# Fitting a nanobody to a staphylococcal winged helix-turn-helix regulator

A binder at this site had to cover greasy helical side chains while accommodating the charged groups among them, since burying a charge without a partner is costly. The target was a winged helix-turn-helix transcriptional regulator from Staphylococcus, possibly a single domain of it, and the binder was a nanobody.

Target sequence: QLCNRTLKSKWVLDIIFQLKISSLSFMQLLENIDGINKRILSLTLKKLKNEDIIKLANTEDKKYYLSNYGDTIFLIICELGYWNKENF

Starting nanobody: QVQLVESGGGLVQAGGSLRLSCAASGFTERIYIMAWYRQAPGKEREWVAAINFPGSMIKYADSVKGRFTISRDNAKNTVYLQMNSLKPEDTAVYYCYVFSLGDYWGQGTQVTVSA

This is the structural model for those sequences.
Amino acid sequence: QLCNRTLKSKWVLDIIFQLKISSLSFMQLLENIDGINKRILSLTLKKLKNEDIIKLANTEDKKYYLSNYGDTIFLIICELGYWNKENF
Amino acid sequence: QVQLVESGGGLVQAGGSLRLSCAASGFTERIYIMAWYRQAPGKEREWVAAINFPGSMIKYADSVKGRFTISRDNAKNTVYLQMNSLKPEDTAVYYCYVFSLGDYWGQGTQVTVSA
Repeated sequence: QLCNRTLKSKWVLDIIFQLKISSLSFMQLLENIDGINKRILSLTLKKLKNEDIIKLANTEDKKYYLSNYGDTIFLIICELGYWNKENF
Repeated sequence: QVQLVESGGGLVQAGGSLRLSCAASGFTERIYIMAWYRQAPGKEREWVAAINFPGSMIKYADSVKGRFTISRDNAKNTVYLQMNSLKPEDTAVYYCYVFSLGDYWGQGTQVTVSA
């Protein structure tokens, strides 16, 4: 239920899209998402991490990446969009 | 059988342009992401540009913003990378990537930019 609300956010979709293609730092995500600010991005990433959709690398560059569960969620988002005639 | 066929690589002088193409065939499902990656000698493969199915999400690596343009033709299941203002540091093998029900990679096409 909480995961469903999270998946409907346009910023969440943008984050998951970017992390599907590359691991990215907080600042890289901030620069690449229109209309988001640091506070909203921080809260959104914390929520996605708590839901195990994304992980934060334990390295100096502190890059986020999609978990295995996150990969599955992204595929489900794409398939649901296709079946519901939403373009993703 | 699914197939990715890359073309358009070659040798070009700095400041020049090249256009890469990657035609995807044999896919029965929608191709949700088409993207380009590159790998220079002795370096890790890196993402360059990505585009979703309708073209509403387009992202570029910082090193190519303003110089490269990704586009796709969904009728032909083909993705393009227009590379302008090429620099020697753009020299790499460029790989096509496709996400459908799985991850698919092309064989790569060499781009060499001479000073």

All structures were modeled, so every binding effect described here is a prediction, not a measurement. Numbering runs sequentially along each chain, without an antibody scheme. A script made substitutions in the nanobody, always working from the incumbent, the best design so far.

## I33F and A50S

I33 in CDR1 rested against target F17, K20, I21 and F74, while A50 in CDR2 touched target I21. The pair of substitutions was predicted to weaken binding and was dropped. The nanobody shifted, F33 reached only F17 and F74, and S50 merely grazed F17. Added bulk and polarity may have disturbed the fit around I21.

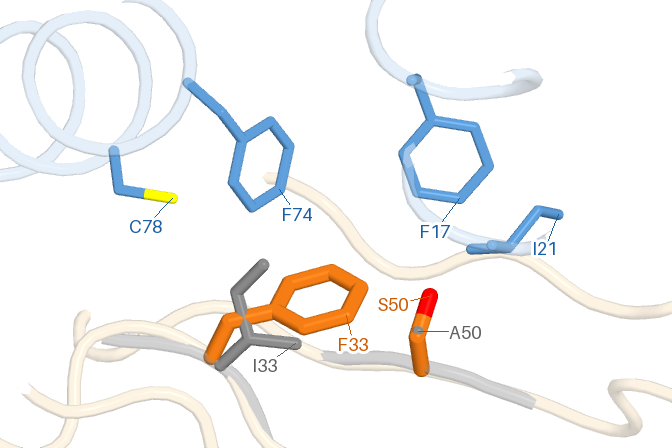
I33F and A50S near target F17, I21 and F74, with the earlier binder overlaid on the new pose (old side chains gray, new orange, target blue). Only one of the repeated predictions is pictured each time, with dashes for its possible hydrogen bonds; the text counts only contacts that most of the models share.

## A50L and F99L

A50 met target I21, and F99 in CDR3 lay against target K20, F74 and L75. This design was expected to be a much weaker binder, leaving the incumbent in place. No reliable pose emerged. Leucine might have crowded position 50 or covered less surface at 99.

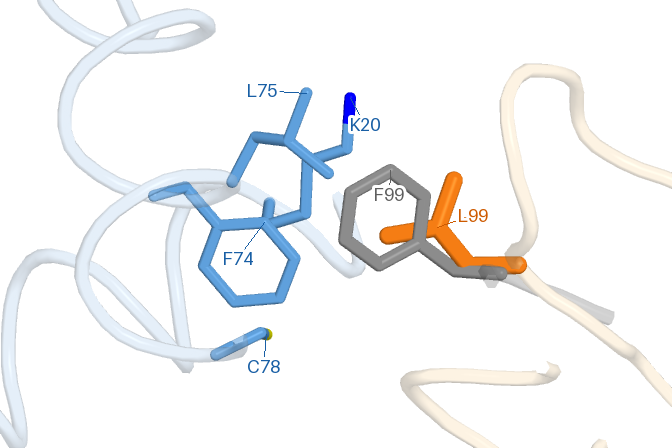
F99L beside target K20, F74 and L75.

## I33L, N52I and F99M

I33 and F99 shared target K20 and F74, while N52 in CDR2 touched target F17 and F88. These substitutions were predicted to be harmless but no help, so the incumbent stayed. In a shifted pose, L33 almost left the interface and M99 lost L75, but I52 reached F17, I21 and F74. Gains and losses apparently balanced.

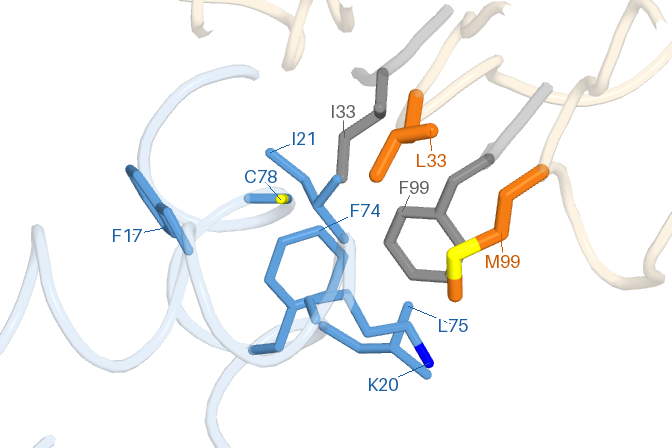
F99M and I33L near target F17, K20, I21 and F74.

## N52L and F99G

N52 contacted target F17 and F88, and the F99 ring covered target K20, F74 and L75. Changing both was predicted to be harmful, and neither was kept. L52 found target L13, F17 and F74, but G99 made no lasting contact. Stripping the side chain from 99 probably left hydrophobic surface uncovered.

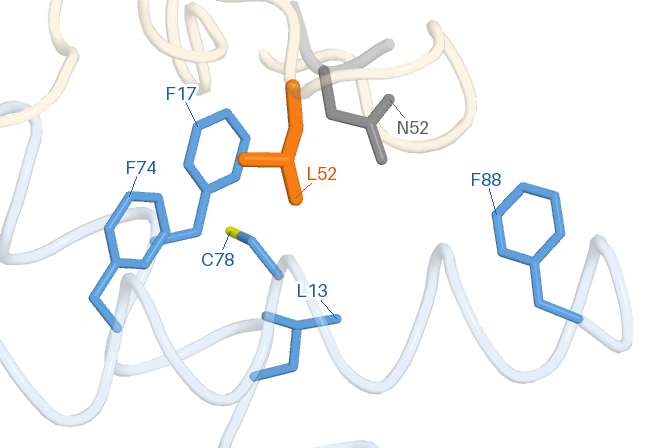
N52L near target L13, F17 and F74.

## R30H, Y32N and N52L

In CDR1, R30 touched target Y82 and hydrogen-bonded to N87, while Y32 lay on target C78, E79 and Y82, hydrogen-bonding to E79. N52 adjoined target F17 and F88. Predicted binding was essentially unchanged, and the incumbent remained. Both hydrogen bonds vanished, perhaps offset by L52 packing against target L13, F17 and F74. The tolerance of leucine here suggests that F99G caused the previous loss.

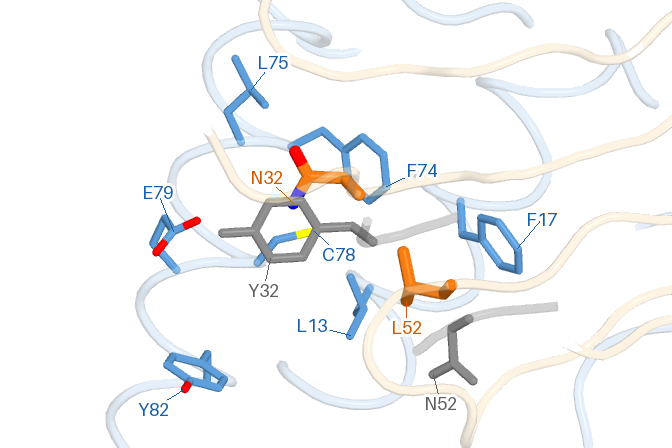
Y32N and N52L with target L13, F17, F74, C78 and E79.

## Y97D and S100I

These CDR3 residues were peripheral, Y97 brushing target K20 and S100 brushing target L75. The substitutions were predicted to weaken binding sharply and were discarded. The model gave no dependable pose. Such faint contacts cannot explain the loss, though either residue might have supported the loop's shape.

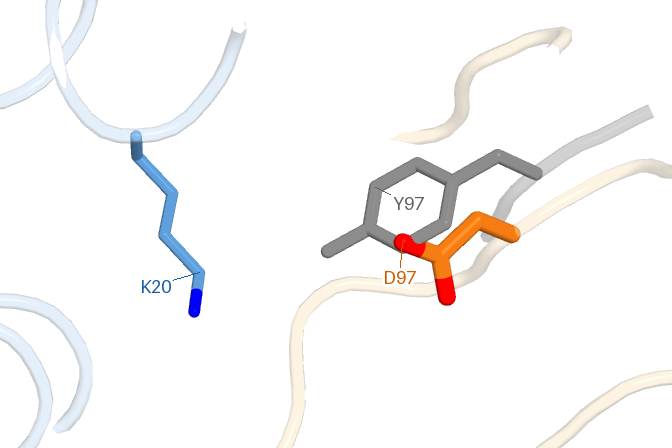
Y97D near target K20.

## I33V and P54Y

I33 contacted target F17, K20, I21 and F74, and P54 in CDR2 met target N87 and F88. The result was expected to be a stronger binder and became the incumbent. V33 retained F17 and F74, while Y54 packed against target Y82 and K85 and hydrogen-bonded to the Y82 backbone. Binder R30 also gained a salt bridge to target E79. Tyrosine's reach may have helped, although neither substitution was tested alone.

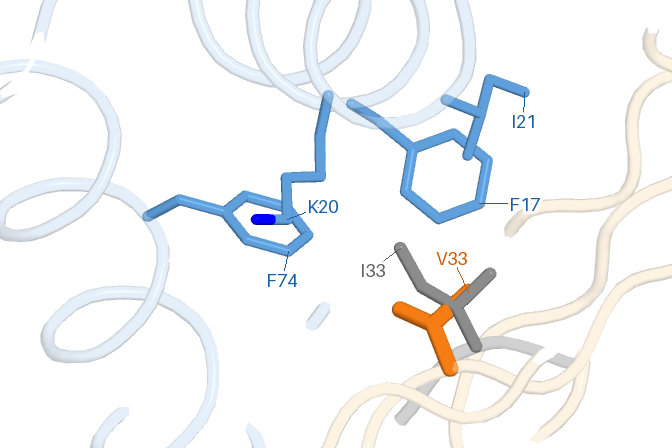
I33V beside target F17, K20, I21 and F74.

## R30H, K59Y and D103N

Each original residue formed a salt bridge: R30 to target E79, K59 in CDR2 to target D14, and D103 in CDR3 to target K20. K59 also touched target F17 and Q18 and hydrogen-bonded to the target's N32 backbone. Replacing all three was predicted to be very harmful, so the incumbent stood. No convincing pose remained, plausibly because three charge pairs were removed together.

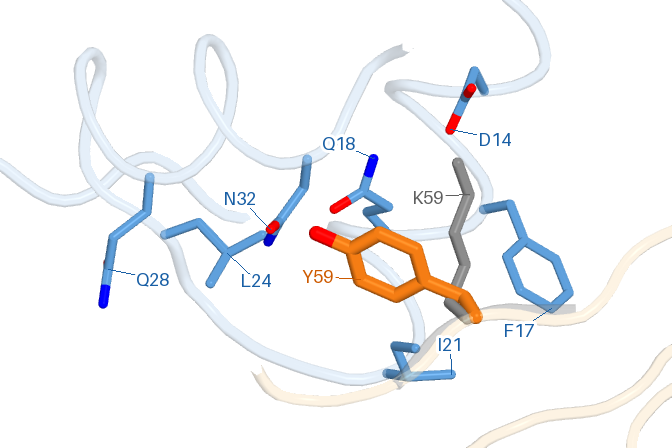
K59Y overlaid on the earlier pose, near target D14, F17, Q18 and N32.

## Y32W and F99Y

Y32 touched target L75, C78 and E79, hydrogen-bonding to the last, and F99 met target K20, F74 and L75. This aromatic exchange was predicted to strengthen binding, and both substitutions were carried forward. W32 lay on C78 and E79, and Y99 on K20 and F74. The contacts offer little explanation, since the R30 salt bridge and the hydrogen bonds from 32 and 54 disappeared. Larger aromatic side chains may simply have fitted better.

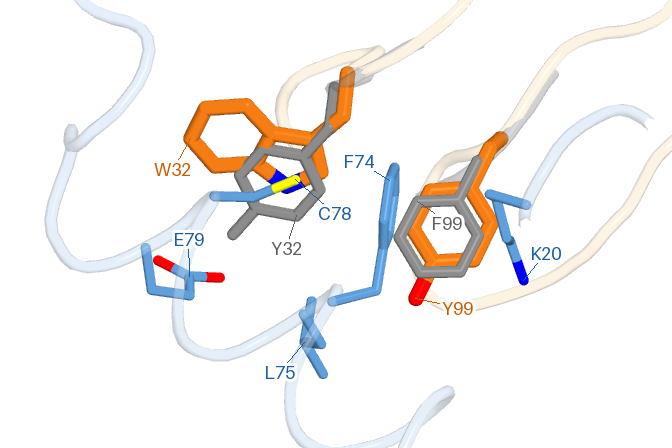
F99Y and Y32W against target K20, F74, C78 and E79.

## I51T, S56T and Y97W

In CDR2, I51 skimmed target F17 and S56 hydrogen-bonded to the target's W83 backbone. Y97 scarcely reached target K20. Together the substitutions were predicted to be helpful, giving a new incumbent. T56 preserved the hydrogen bond and added packing against target K85 and F88, W97 reached target I21, and T51 stayed marginal. Threonine's extra methyl group and the larger ring probably buried more surface.

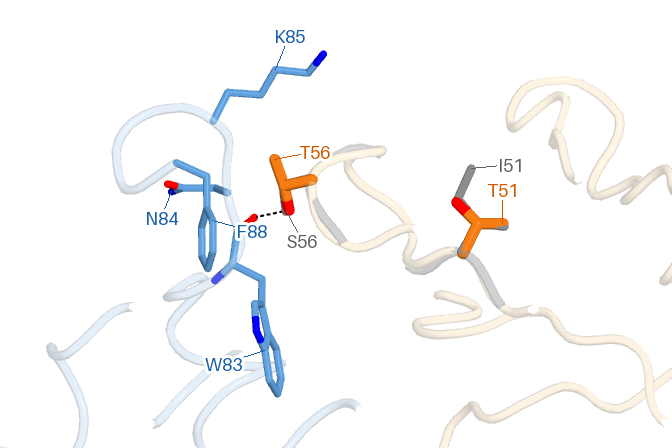
S56T and I51T, with target W83, K85 and F88.

## W32Y, T56S and Y99F

W32 covered target C78 and E79, T56 engaged target W83, K85 and F88, and Y99 now touched target K20, F74 and L75. Restoring their starting identities was predicted to weaken binding, so the incumbent held. Y32 regained its E79 hydrogen bond and F99 added C78, but S56 lost its packing and bonded to the target's E86 backbone instead. Binder Y54 also left target W83 and N84. A poorer grip on that loop may have outweighed the gains.

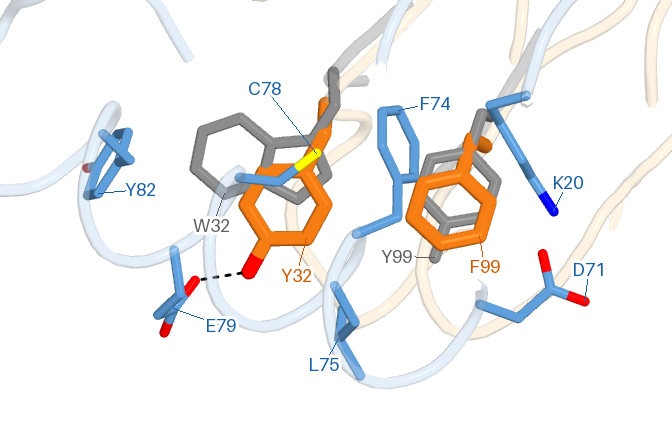
Y99F and W32Y near target K20, F74, L75, C78 and E79.

## Y54W and T56V

Y54 rested on target W83 and N84, and T56 hydrogen-bonded to the W83 backbone while touching K85 and F88. This design was expected to be a far weaker binder and was set aside. W54 added target G81, and V56 packed against W83, K85 and F88 but could not hydrogen-bond. Valine resembles threonine without its hydroxyl, so a stranded backbone group is one possible cause; tryptophan's bulk is another.

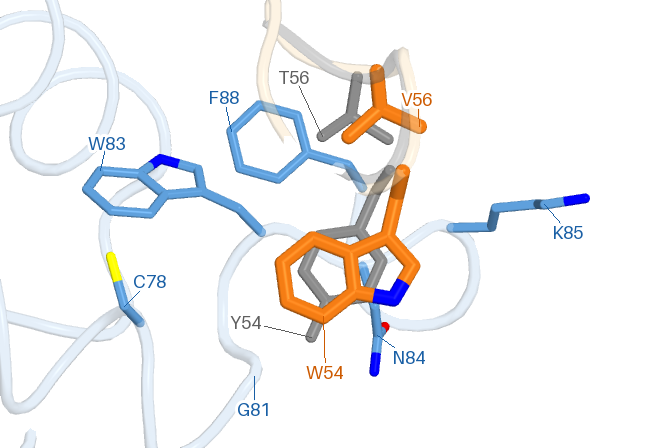
Y54W and T56V beside target G81, W83, K85 and F88.

## Y99H and S100D

Y99 lay across target K20, F74 and L75, with S100 at the fringe of L75. The substitutions were predicted to be very harmful and were not retained. The complex had no trustworthy pose. A smaller, polar ring and a new charge may both have suited this hydrophobic patch poorly.

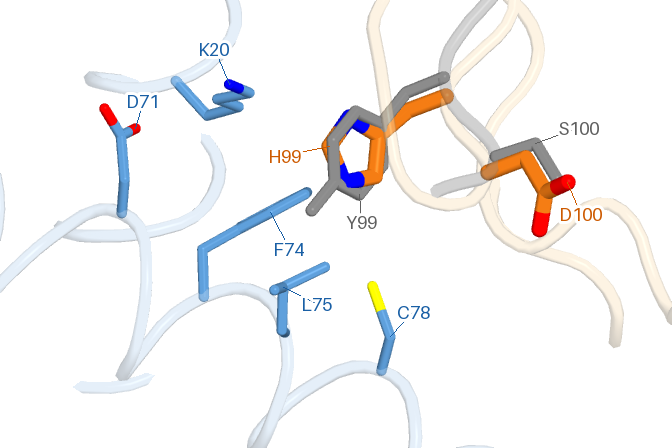
Y99H and S100D near target K20, F74 and L75.

## N52V and K59H

N52 touched target F17, while K59 paired with target D14 and contacted F17, Q18 and the N32 backbone. Changing them was predicted to weaken binding greatly, and the incumbent stayed. No pose could be assigned reliably. Histidine, shorter and mostly uncharged, probably could not replace lysine's links.

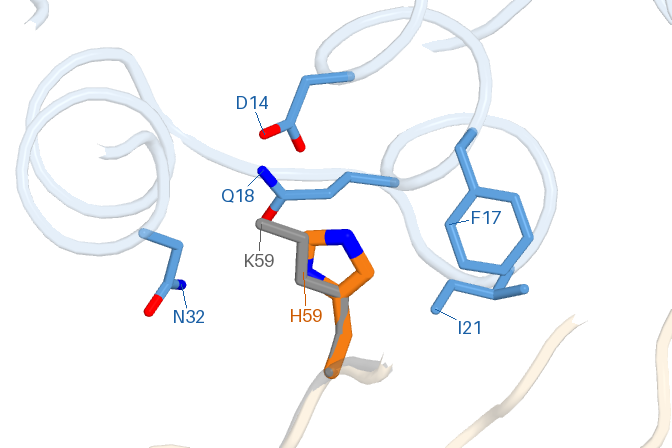
K59H overlaid on the earlier pose, near target D14, Q18 and N32.

## Y54P and K59T

Y54 contacted target W83 and N84, and K59 bridged to target D14. The design was expected to be a much weaker binder and was rejected. Its placement was uncertain. Proline had been compatible with the starting pose, which casts suspicion on the loss of lysine.

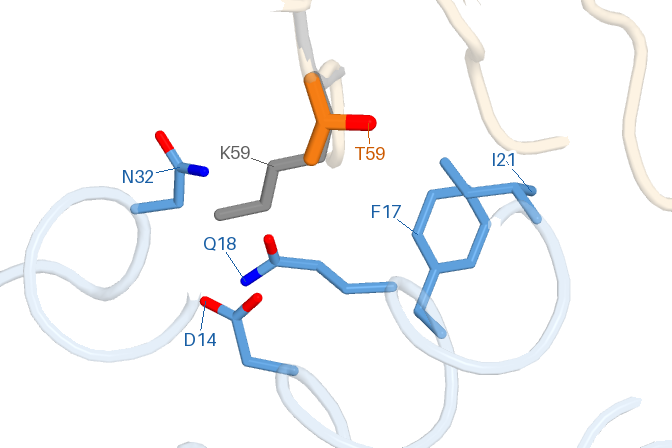
K59T overlaid on the earlier pose, near target D14, F17 and N32.

## W32Q and S100V

W32 sat against target C78 and E79, and S100 only brushed target L75. This pair was predicted to be severely harmful, leaving the incumbent unchanged. No credible pose was found. Losing the indole may have mattered, but asparagine had been tolerated at 32 in an earlier combination, whereas every design replacing S100 fared badly.

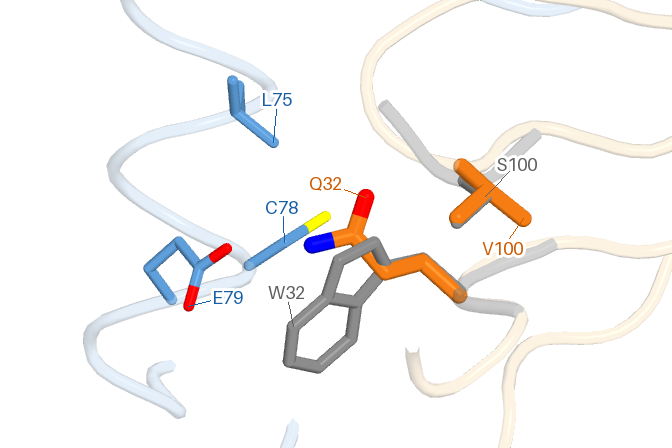
W32Q and S100V overlaid on the earlier pose, near target L75, C78 and E79.

## Y54F, Y99F and L101F

Y54 touched target W83 and N84, Y99 met target K20, F74 and L75, and L101 in CDR3 touched L75. The three phenylalanines were predicted to weaken binding substantially and were not adopted. All those contacts persisted, with F54 adding target G81 and F99 adding C78, so contacts do not explain the loss. The missing hydroxyls or extra bulk at 101 might.

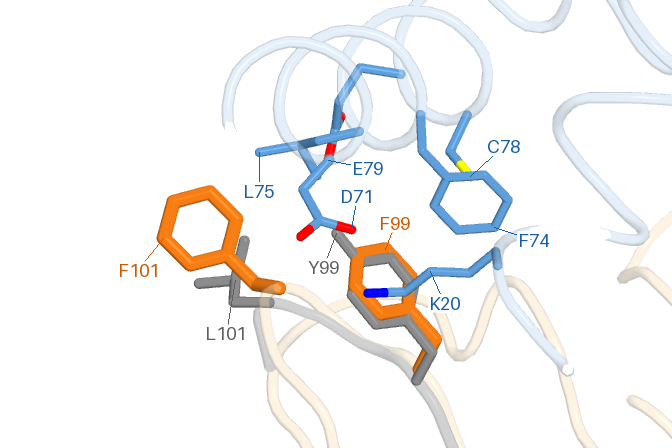
Y99F and L101F near target K20, F74, L75 and C78.

## What the predictions favor

The best design carried Y32W, I33V, I51T, P54Y, S56T, Y97W and F99Y. It was expected to be a far stronger binder than the start, with a confidently modeled interface.

Final nanobody: QVQLVESGGGLVQAGGSLRLSCAASGFTERIWVMAWYRQAPGKEREWVAATNFYGTMIKYADSVKGRFTISRDNAKNTVYLQMNSLKPEDTAVYYCWVYSLGDYWGQGTQVTVSA

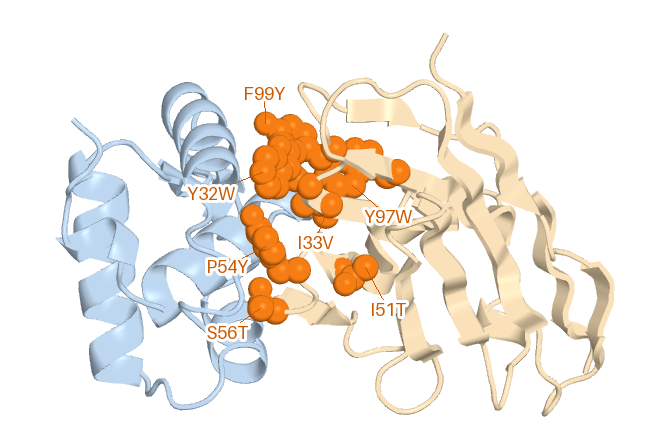
The final complex, with the target pale blue, the binder pale orange and substituted side chains as orange spheres.

The predictions favor covering the target's helices with compact V33 and A50 around F17, and with aromatic W32 on C78 and E79, W97 on I21, and Y99 on K20 and F74. At the target's W83 loop, they favor tyrosine at 54 and threonine at 56, which combines packing with a backbone hydrogen bond. Opposite target D14, they favor keeping the long, positively charged K59.

They argue against replacing binder K59 or S100, stripping the side chain from 99, or removing the hydroxyls at 54, 56 and 99, even when extra hydrophobic contacts appear. Because substitutions always came in groups, each of these single-position preferences remains an inference.